# Side-chain replacements in a minibinder against a tryptophan-bearing loop

A tryptophan in a loop was the most distinctive residue of this site on the target, a secondary thiamine-phosphate synthase enzyme from the TACK group of archaea. An 83-residue helical minibinder was modelled against it and altered one replacement at a time, with each variant made from the current lead and compared with it. All structures and binding effects here were computed, and they would need confirmation by experiment.

Target sequence: MRYHSGRVALETGRRLEVLDVTGYVKRIVRESGIKRGLVNLWIPHTTAAITINEHDPDLWNDILTTFSRLVPIKGEYRHNSKYRWMPNEQNAHAHILSSMMKPSLTIPLEDGRLQLGSWQSILFIEMDGPRSRTVQVTLIGE

Starting binder sequence: SMARIRRLERELSELTAELKRMYRYLVARYGERFLAVLEAGITSEEIRRIIAGGSPSFAREVRAFLAIMKRYLEVNAELQRLQ

The predicted pose of the binder on its target:
């Protein structure tokens, strides 16, 4: 049983943004030499999320538009009011949305390949950008 | 440069944590008197009056909080300019 870790370093450019990180994760898998096991993705952030969906920028816009309608950035939130002296803490929307989503994913690995379906991409969801972000990638297997 | 942005982001994160910790402590210790400082904003006239009405420890600790807040705002403004 082998253990390998790597990191994806991301620079987001907008307040709400979707980034496809599938290629970065695949690169780390190749570098590991691990052929069968589990790949865990962990984001150490409270204002972003990781998920699986289609690589479709129009769908990403629909997702972000829906997020904005359900949890408006400019809504009245106790978190924002409590920290009104800190401009970068006007982000209750991001904390709420990230709580409704996942900070991690685990994807099976076989023959050195992520067992993603034909329509599945690994998507990093930024909800409080622009920011420097990290996805921690851990592989356990053979 | 990206190195400068990353350093400022790290500093901003540290200042944020410090301000949140100080906020919790100051609210617990001084209650409404401290909250009045936050309502006054950065105006030196009103803040001076509030500080003068408190103990020496209140004055010292609120001035330390305001100094950290000032640095926070400076770092944030620089990040906004670079991004």
């Amino acid at each position: 049983m082998r253990y390998h870790s790597g990191r994806v370093a991301l620079e987001t450019g907008r307040r709400l943004e979707v980034l496809d990180v599938t290629g970065y994760v695949k690169r780390i898998v190749r570098e590991s030499g691990i052929k069968r096991g589990l790949v865990n993705l962990w984001i150490p952030h409270t204002t972003a999320a990781i998920t699986i969906n289609e690589h479709d920028p129009d769908l990403w816009n629909d997702i972000l538009t829906t997020f904005s309608r359900l949890v408006p950035i400019k809504g009245e939130y106790r978190h924002n009011s409590k920290y009104r002296w800190m401009p970068n803490e006007q982000n209750a929307h991001a904390h709420i949305l990230s709580s409704m989503m996942k900070p991690s994913l685990t994807i099976p690995l076989e023959d050195g390949r992520l067992q993603l379906g034909s329509w599945q991409s690994i998507l990093f969801i930024e909800m409080d950008g622009p920011r420097s972000r990290t996805v921690q990638v851990t592989l356990i297997g053979e | 440069s990206m190195a400068r942005i990353r350093r400022l982001e790290r500093e901003l994160s540290e200042l944020t944590a410090e301000l949140k910790r100080m906020y919790r402590y100051l609210v617990a210790r001084y209650g409404e008197r401290f909250l009045a400082v936050l309502e006054a904003g950065i105006t030196s006239e009103e803040i001076r009056r509030i500080i003068a009405g408190g103990s020496p420890s209140f004055a010292r600790e609120v001035r330390a909080f305001l100094a950290i807040m000032k640095r926070y705002l400076e770092v944030n403004a620089e990040l906004q300019r670079l991004q």

In the starting model, binder residues Y23, L38, F65 and M69 surrounded that tryptophan, W85. Binder helices 1 and 4 covered the next stretch of the loop, target M86 to E89, while the early turns of helix 1 reached the target's strand residues E11 and S132.

## 1. A17T

Replacing A17 in helix 1 with threonine left predicted binding about the same. Neither side chain had a steady contact with the target, which probably explains why the added hydroxyl and methyl groups mattered so little, although some contacts shifted elsewhere. The starting design remained the current lead.

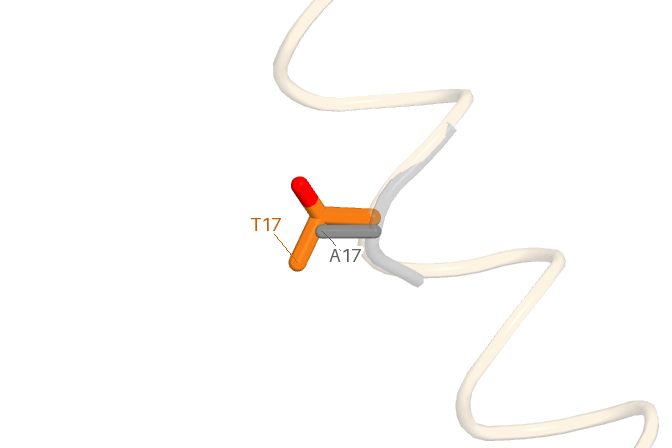
Close-up of A17T, with the old side chain gray and the new one orange; target residues, otherwise blue, are too distant to be drawn here. Here and below, any dashes link polar atoms that lie close in one sampled model; the text counts only contacts that most of the models share.

## 2. M69Y

M69Y, in helix 4, was predicted to strengthen binding greatly. Methionine had rested against target W85, and tyrosine kept that contact while adding a hydrogen bond to the W85 backbone. A rigid ring with a polar tip probably suited a spot offering both a flat side chain and an accessible main chain.

Elsewhere, binder L12 and T16 engaged target N88 and binder Y23 reached target Y83, while binder L73 lost its contact with P87 and N76 its hydrogen bond to N88. This variant became the current lead.

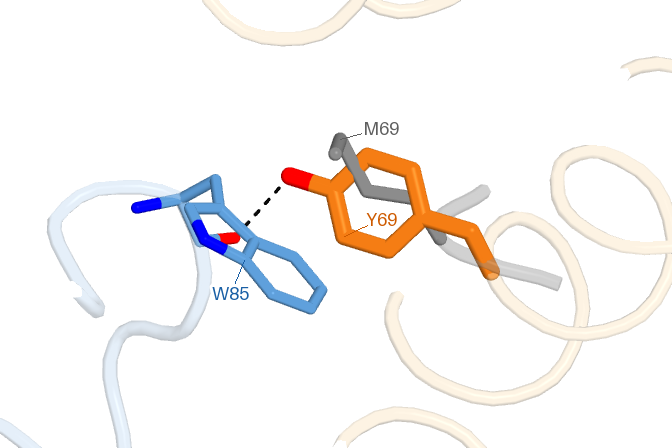
M69Y beside target W85.

## 3. F65G

The F65G variant came out behind in the prediction. The phenylalanine in helix 4 had formed part of the wall around target W85, and glycine, lacking a side chain, made no steady contact. Lost nonpolar cover was the likely cost, perhaps compounded by glycine's tendency to loosen helices. F65 was kept.

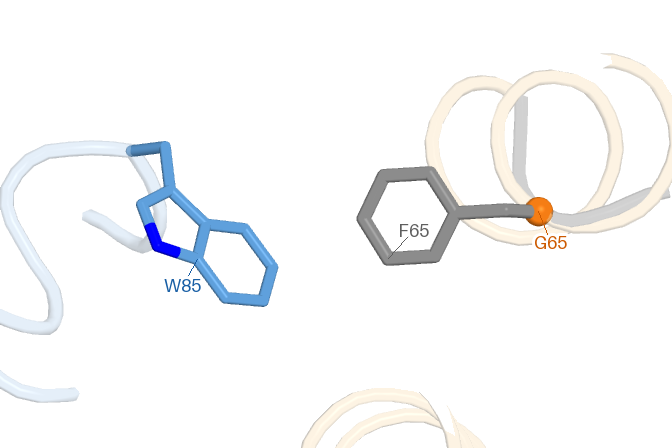
F65G with target W85.

## 4. L73F

With L73F in helix 4, the design was expected to be a weaker binder. Leucine had no steady target contact in the current lead, whereas phenylalanine reached target P87. However, binder L12 and T16 lost their contacts with target N88, and binder Q83 left target P130. The larger ring may have gained its contact at the expense of the fit elsewhere, and it was not carried forward.

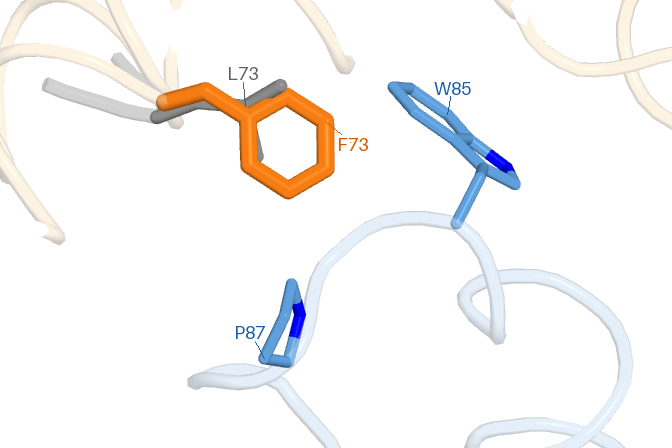
L73F near target W85 and P87.

## 5. N76W

N76W, further along helix 4, came out ahead in the prediction. Asparagine had only grazed target P87 and N88, while tryptophan lay against both, with no other contacts changing. Its broad indole plausibly filled space that the short amide could not, and proline rings generally pair well with aromatic faces. The current lead now carried M69Y and N76W.

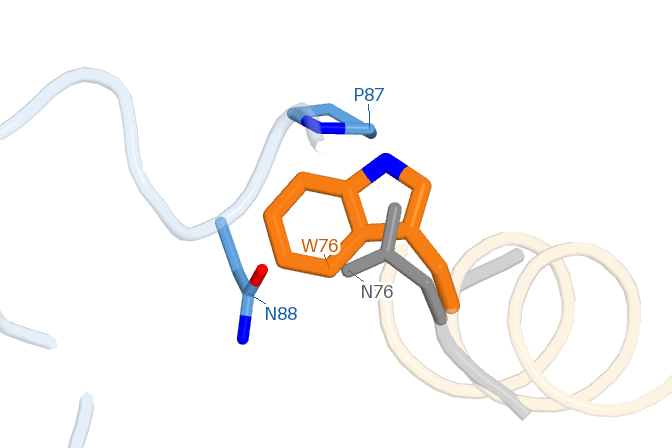
N76W alongside target P87 and N88.

## 6. L12Y

The helix 1 replacement L12Y was predicted to weaken binding sharply. Tyrosine touched target N88 as leucine had, but binder M2 lost contact with target E11, and binder E9 lost its hydrogen bond to the backbone of target S132. The bulkier ring may have nudged the start of the helix away from the target's strands. Leucine stayed.

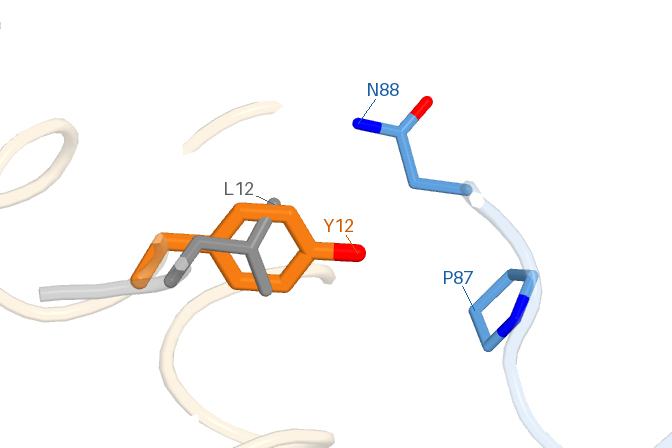
L12Y with target P87 and N88.

## 7. W76E

Glutamate in place of W76 put the variant behind the current lead in the prediction. It still met target P87 but no longer contacted N88. A small, charged carboxylate was probably a poor substitute for an indole against these uncharged residues, and W76 was retained.

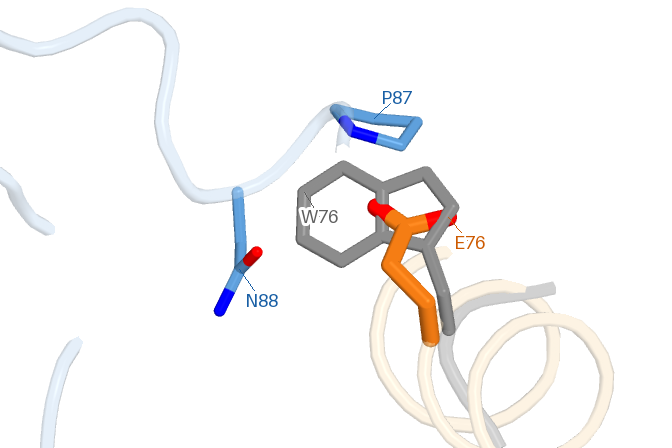
W76E next to target P87 and N88.

## 8. L12F

L12F was expected to give a weaker binder. Phenylalanine preserved the contact with target N88, yet the bond from binder E9 to the target S132 backbone disappeared again. Binder T16 also traded its contacts with target N88 and E89 for one with M86. Since this ring lacked tyrosine's hydroxyl, the result suggested that ring shape itself disturbed the seating of helix 1. The current lead stood.

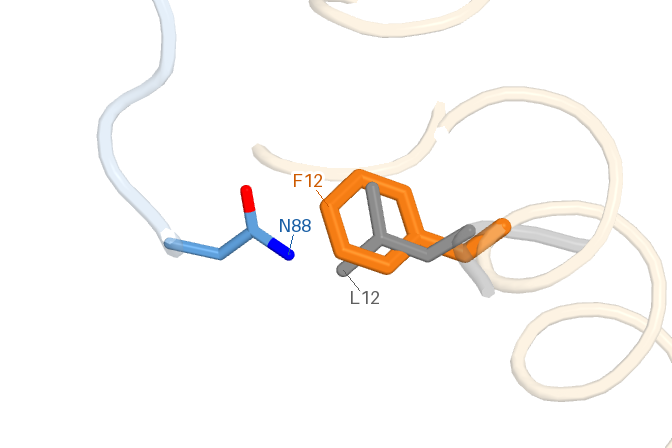
L12F beside target N88.

## 9. R6Q

Predicted binding was essentially unchanged by R6Q, near the start of helix 1. Arginine had formed a salt bridge with target E11, and glutamine made a hydrogen bond to the same residue. A neutral polar partner appeared sufficient there, possibly because water competes with charge pairs at an interface's edge. The replacement was not adopted.

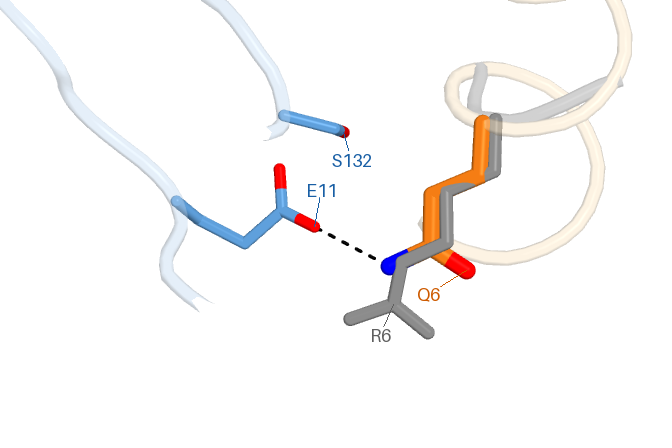
R6Q with target E11 and S132.

## 10. W76V

The W76V replacement was predicted to weaken binding. Valine only brushed target P87 and did not reach N88, whereas tryptophan had covered both. Together with the asparagine and glutamate results, this suggested that the position needed reach and surface area, which a small nonpolar group could not supply. The current lead kept its tryptophan.

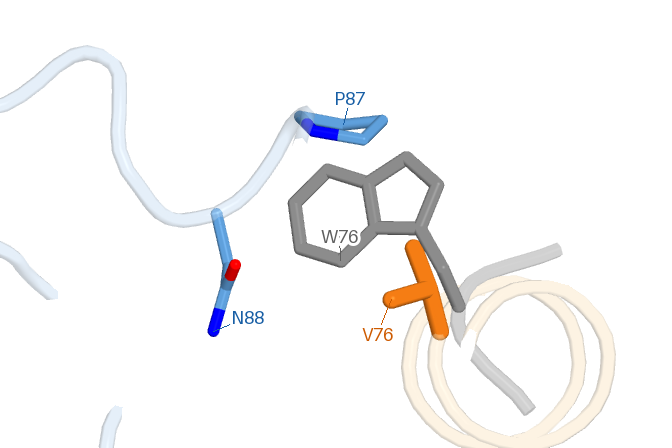
W76V near target P87 and N88.

## 11. L38F

In helix 2, L38F came out about level with the current lead in the prediction. Both side chains leaned on target W85, and the variant added a hydrogen bond from its own backbone at this position to target R84. That bond brought no evident benefit, and this side of the tryptophan seemed to accept either nonpolar shape. L38 remained.

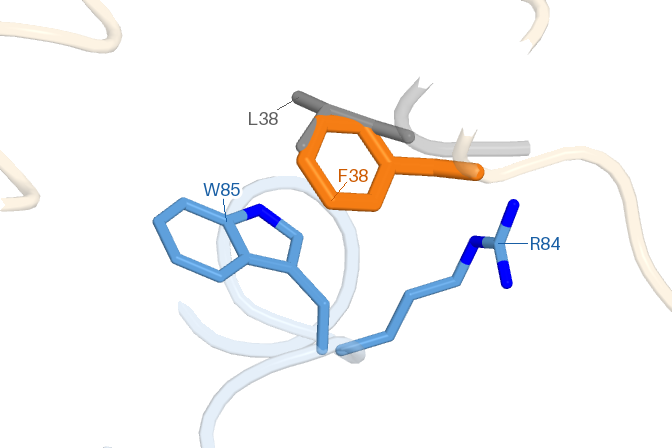
L38F alongside target R84 and W85.

## 12. Y69H

The Y69H variant was expected to bind about as well as the current lead. Histidine reproduced both the contact with target W85 and the hydrogen bond to its backbone, and binder L73 regained contact with target P87. This supported the idea that a ring able to hydrogen bond was the useful feature at position 69. Tyrosine was carried forward.

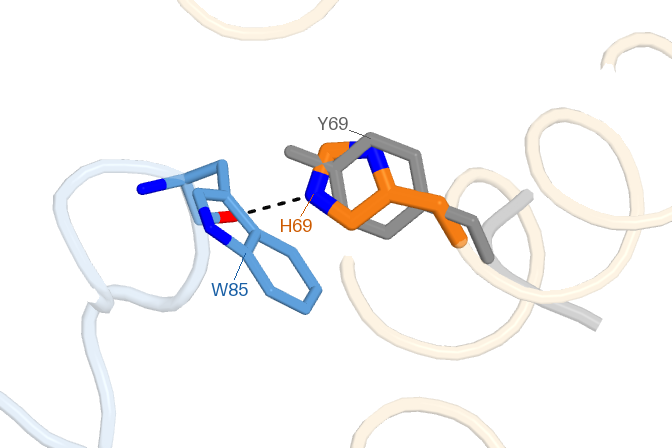
Y69H with target W85.

## 13. Y69R

Arginine at the same position, Y69R, came out behind in the prediction. It lay against target W85 but made no hydrogen bond to the backbone, and binder T16 and Y72 lost hydrogen bonds to target N88. Although arginine is a good donor, its long, flexible chain apparently did not place a polar group where the rings had. The current lead was unchanged.

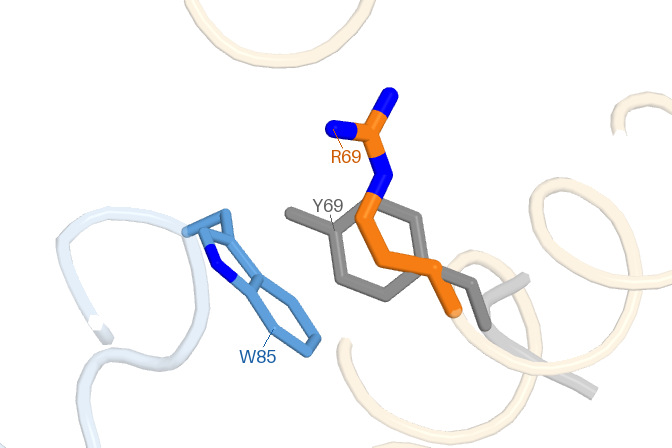
Y69R next to target W85.

## 14. E9D

Shortening the acidic side chain at position 9 of helix 1, E9D, was predicted to strengthen binding. Glutamate had touched target R131 and hydrogen bonded to S132, but it also sat near the like charge of target E11. Aspartate avoided that approach and formed a salt bridge with R131. It kept the bond to the S132 backbone while giving up the one to the serine side chain.

Binder S13 also gained a hydrogen bond to R131. The same charge, held closer to the helix, probably fitted better between the target's acidic and basic residues. E9D joined M69Y and N76W in the current lead.

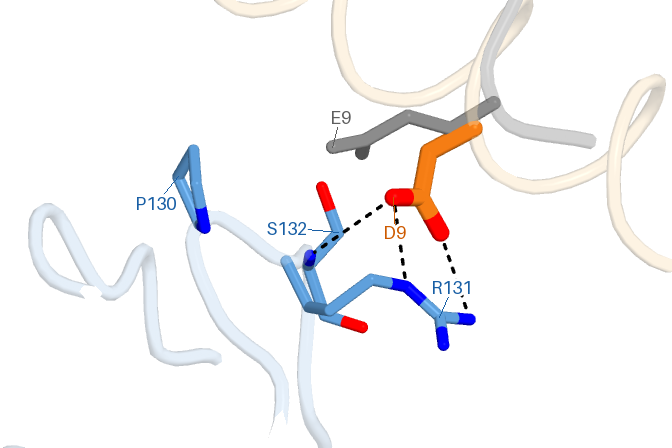
E9D with target P130, R131 and S132.

## 15. Y72H

Y72H, in helix 4, made no appreciable difference to predicted binding. Tyrosine had spanned target M86, P87 and N88, hydrogen bonding to both the backbone and side chain of N88. Histidine kept only the M86 contact and the side-chain bond, while binder L73 picked up P87, which may have offset the smaller ring. Y72 stayed in place.

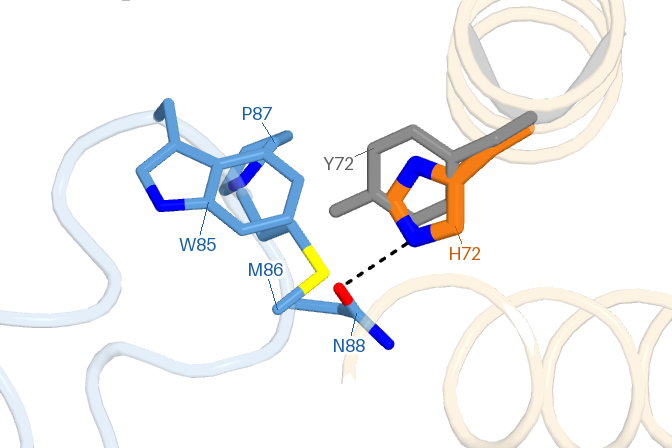
Y72H beside target W85, M86, P87 and N88.

## 16. L12H

A weaker binder was expected from L12H. Histidine still touched target N88, and at target M86 a contact from binder T16 appeared as one from K20 was lost. These small shifts did not clearly explain the result, although it agreed with the other rings tried here. Leucine was again retained.

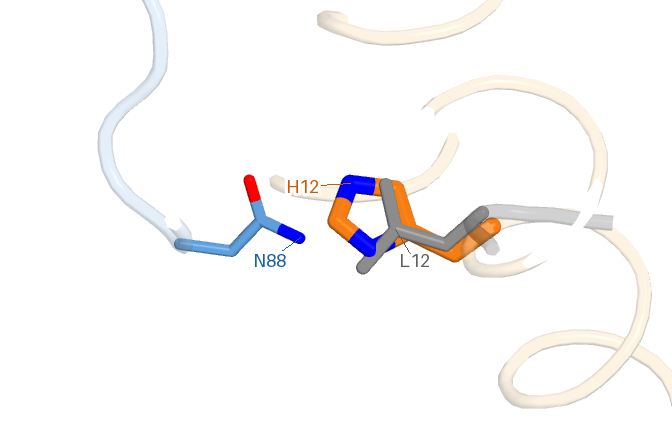
L12H near target N88.

## 17. Y69L

The Y69L variant fell far behind in the prediction. Leucine maintained contact with target W85, but its side chain could not hydrogen bond to the backbone. Binder D9 and S13 also lost their polar links to target R131, and T16 its bond to target N88. As with methionine, nonpolar contact alone seemed insufficient at this position, and Y69 was kept.

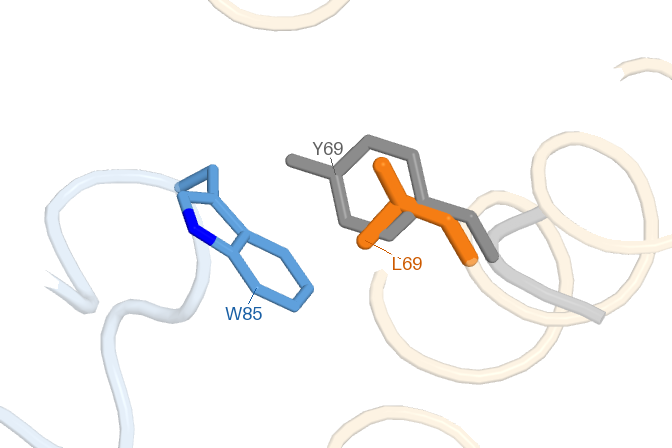
Y69L alongside target W85.

## 18. R33P

R33P, in helix 2, left the prediction much as it was. Neither residue made a steady contact with the target. Proline can disrupt a helix, but no interface contacts changed, so any local effect apparently did not reach the site. The replacement was not carried forward.

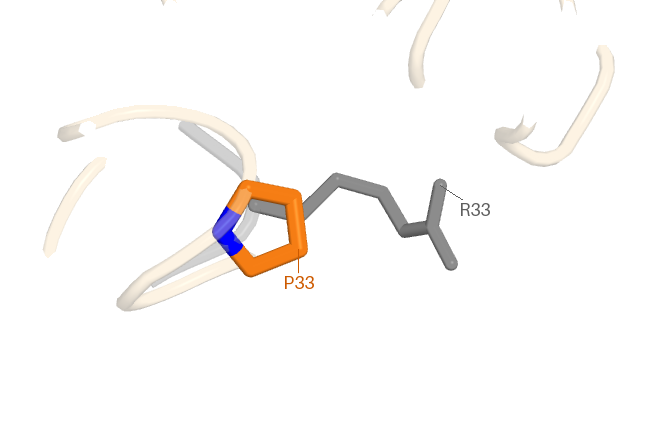
R33P, with no target residue close enough to be drawn.

## The final design and what the target favored

The best design overall carried E9D, M69Y and N76W. It was expected to be a far stronger binder than the start, and its interface was modelled with confidence.

Final binder sequence: SMARIRRLDRELSELTAELKRMYRYLVARYGERFLAVLEAGITSEEIRRIIAGGSPSFAREVRAFLAIYKRYLEVWAELQRLQ

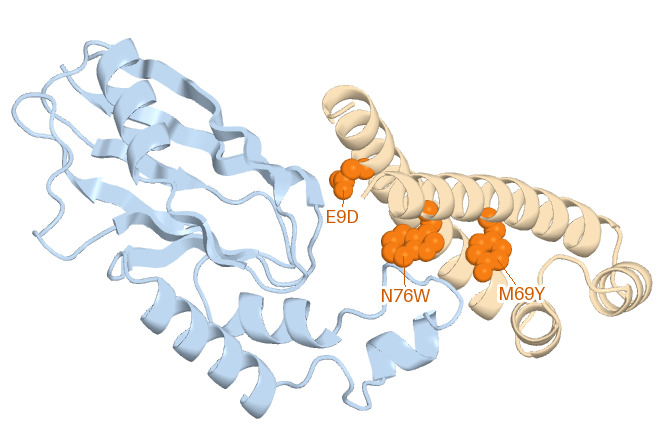
The whole final complex, with the target pale blue, the binder pale orange and the side chains that differ from the start as orange spheres.

The predictions favored enclosing target W85 with binder L19, Y23, L38, F65 and Y69. Position 69 did best with a ring that also hydrogen bonded to the W85 backbone, either tyrosine or histidine, while position 38 accepted leucine or phenylalanine. Along target M86 to N88, the favored side chains were a broad tryptophan at 76, leucine at 12 and a polar ring at 72.

At the strands, the predictions preferred a short acid at binder position 9, paired with target R131 and clear of E11, which either arginine or glutamine at position 6 could engage. Salt bridges from binder K20 to target E89 and from binder E39 to target R84 flanked the loop, though neither position was varied.

The choices to avoid, by these predictions, were aromatic rings at 12, phenylalanine at 73, glycine at 65, smaller side chains at 76, and residues at 69 that touched the target's tryptophan without bonding to its backbone.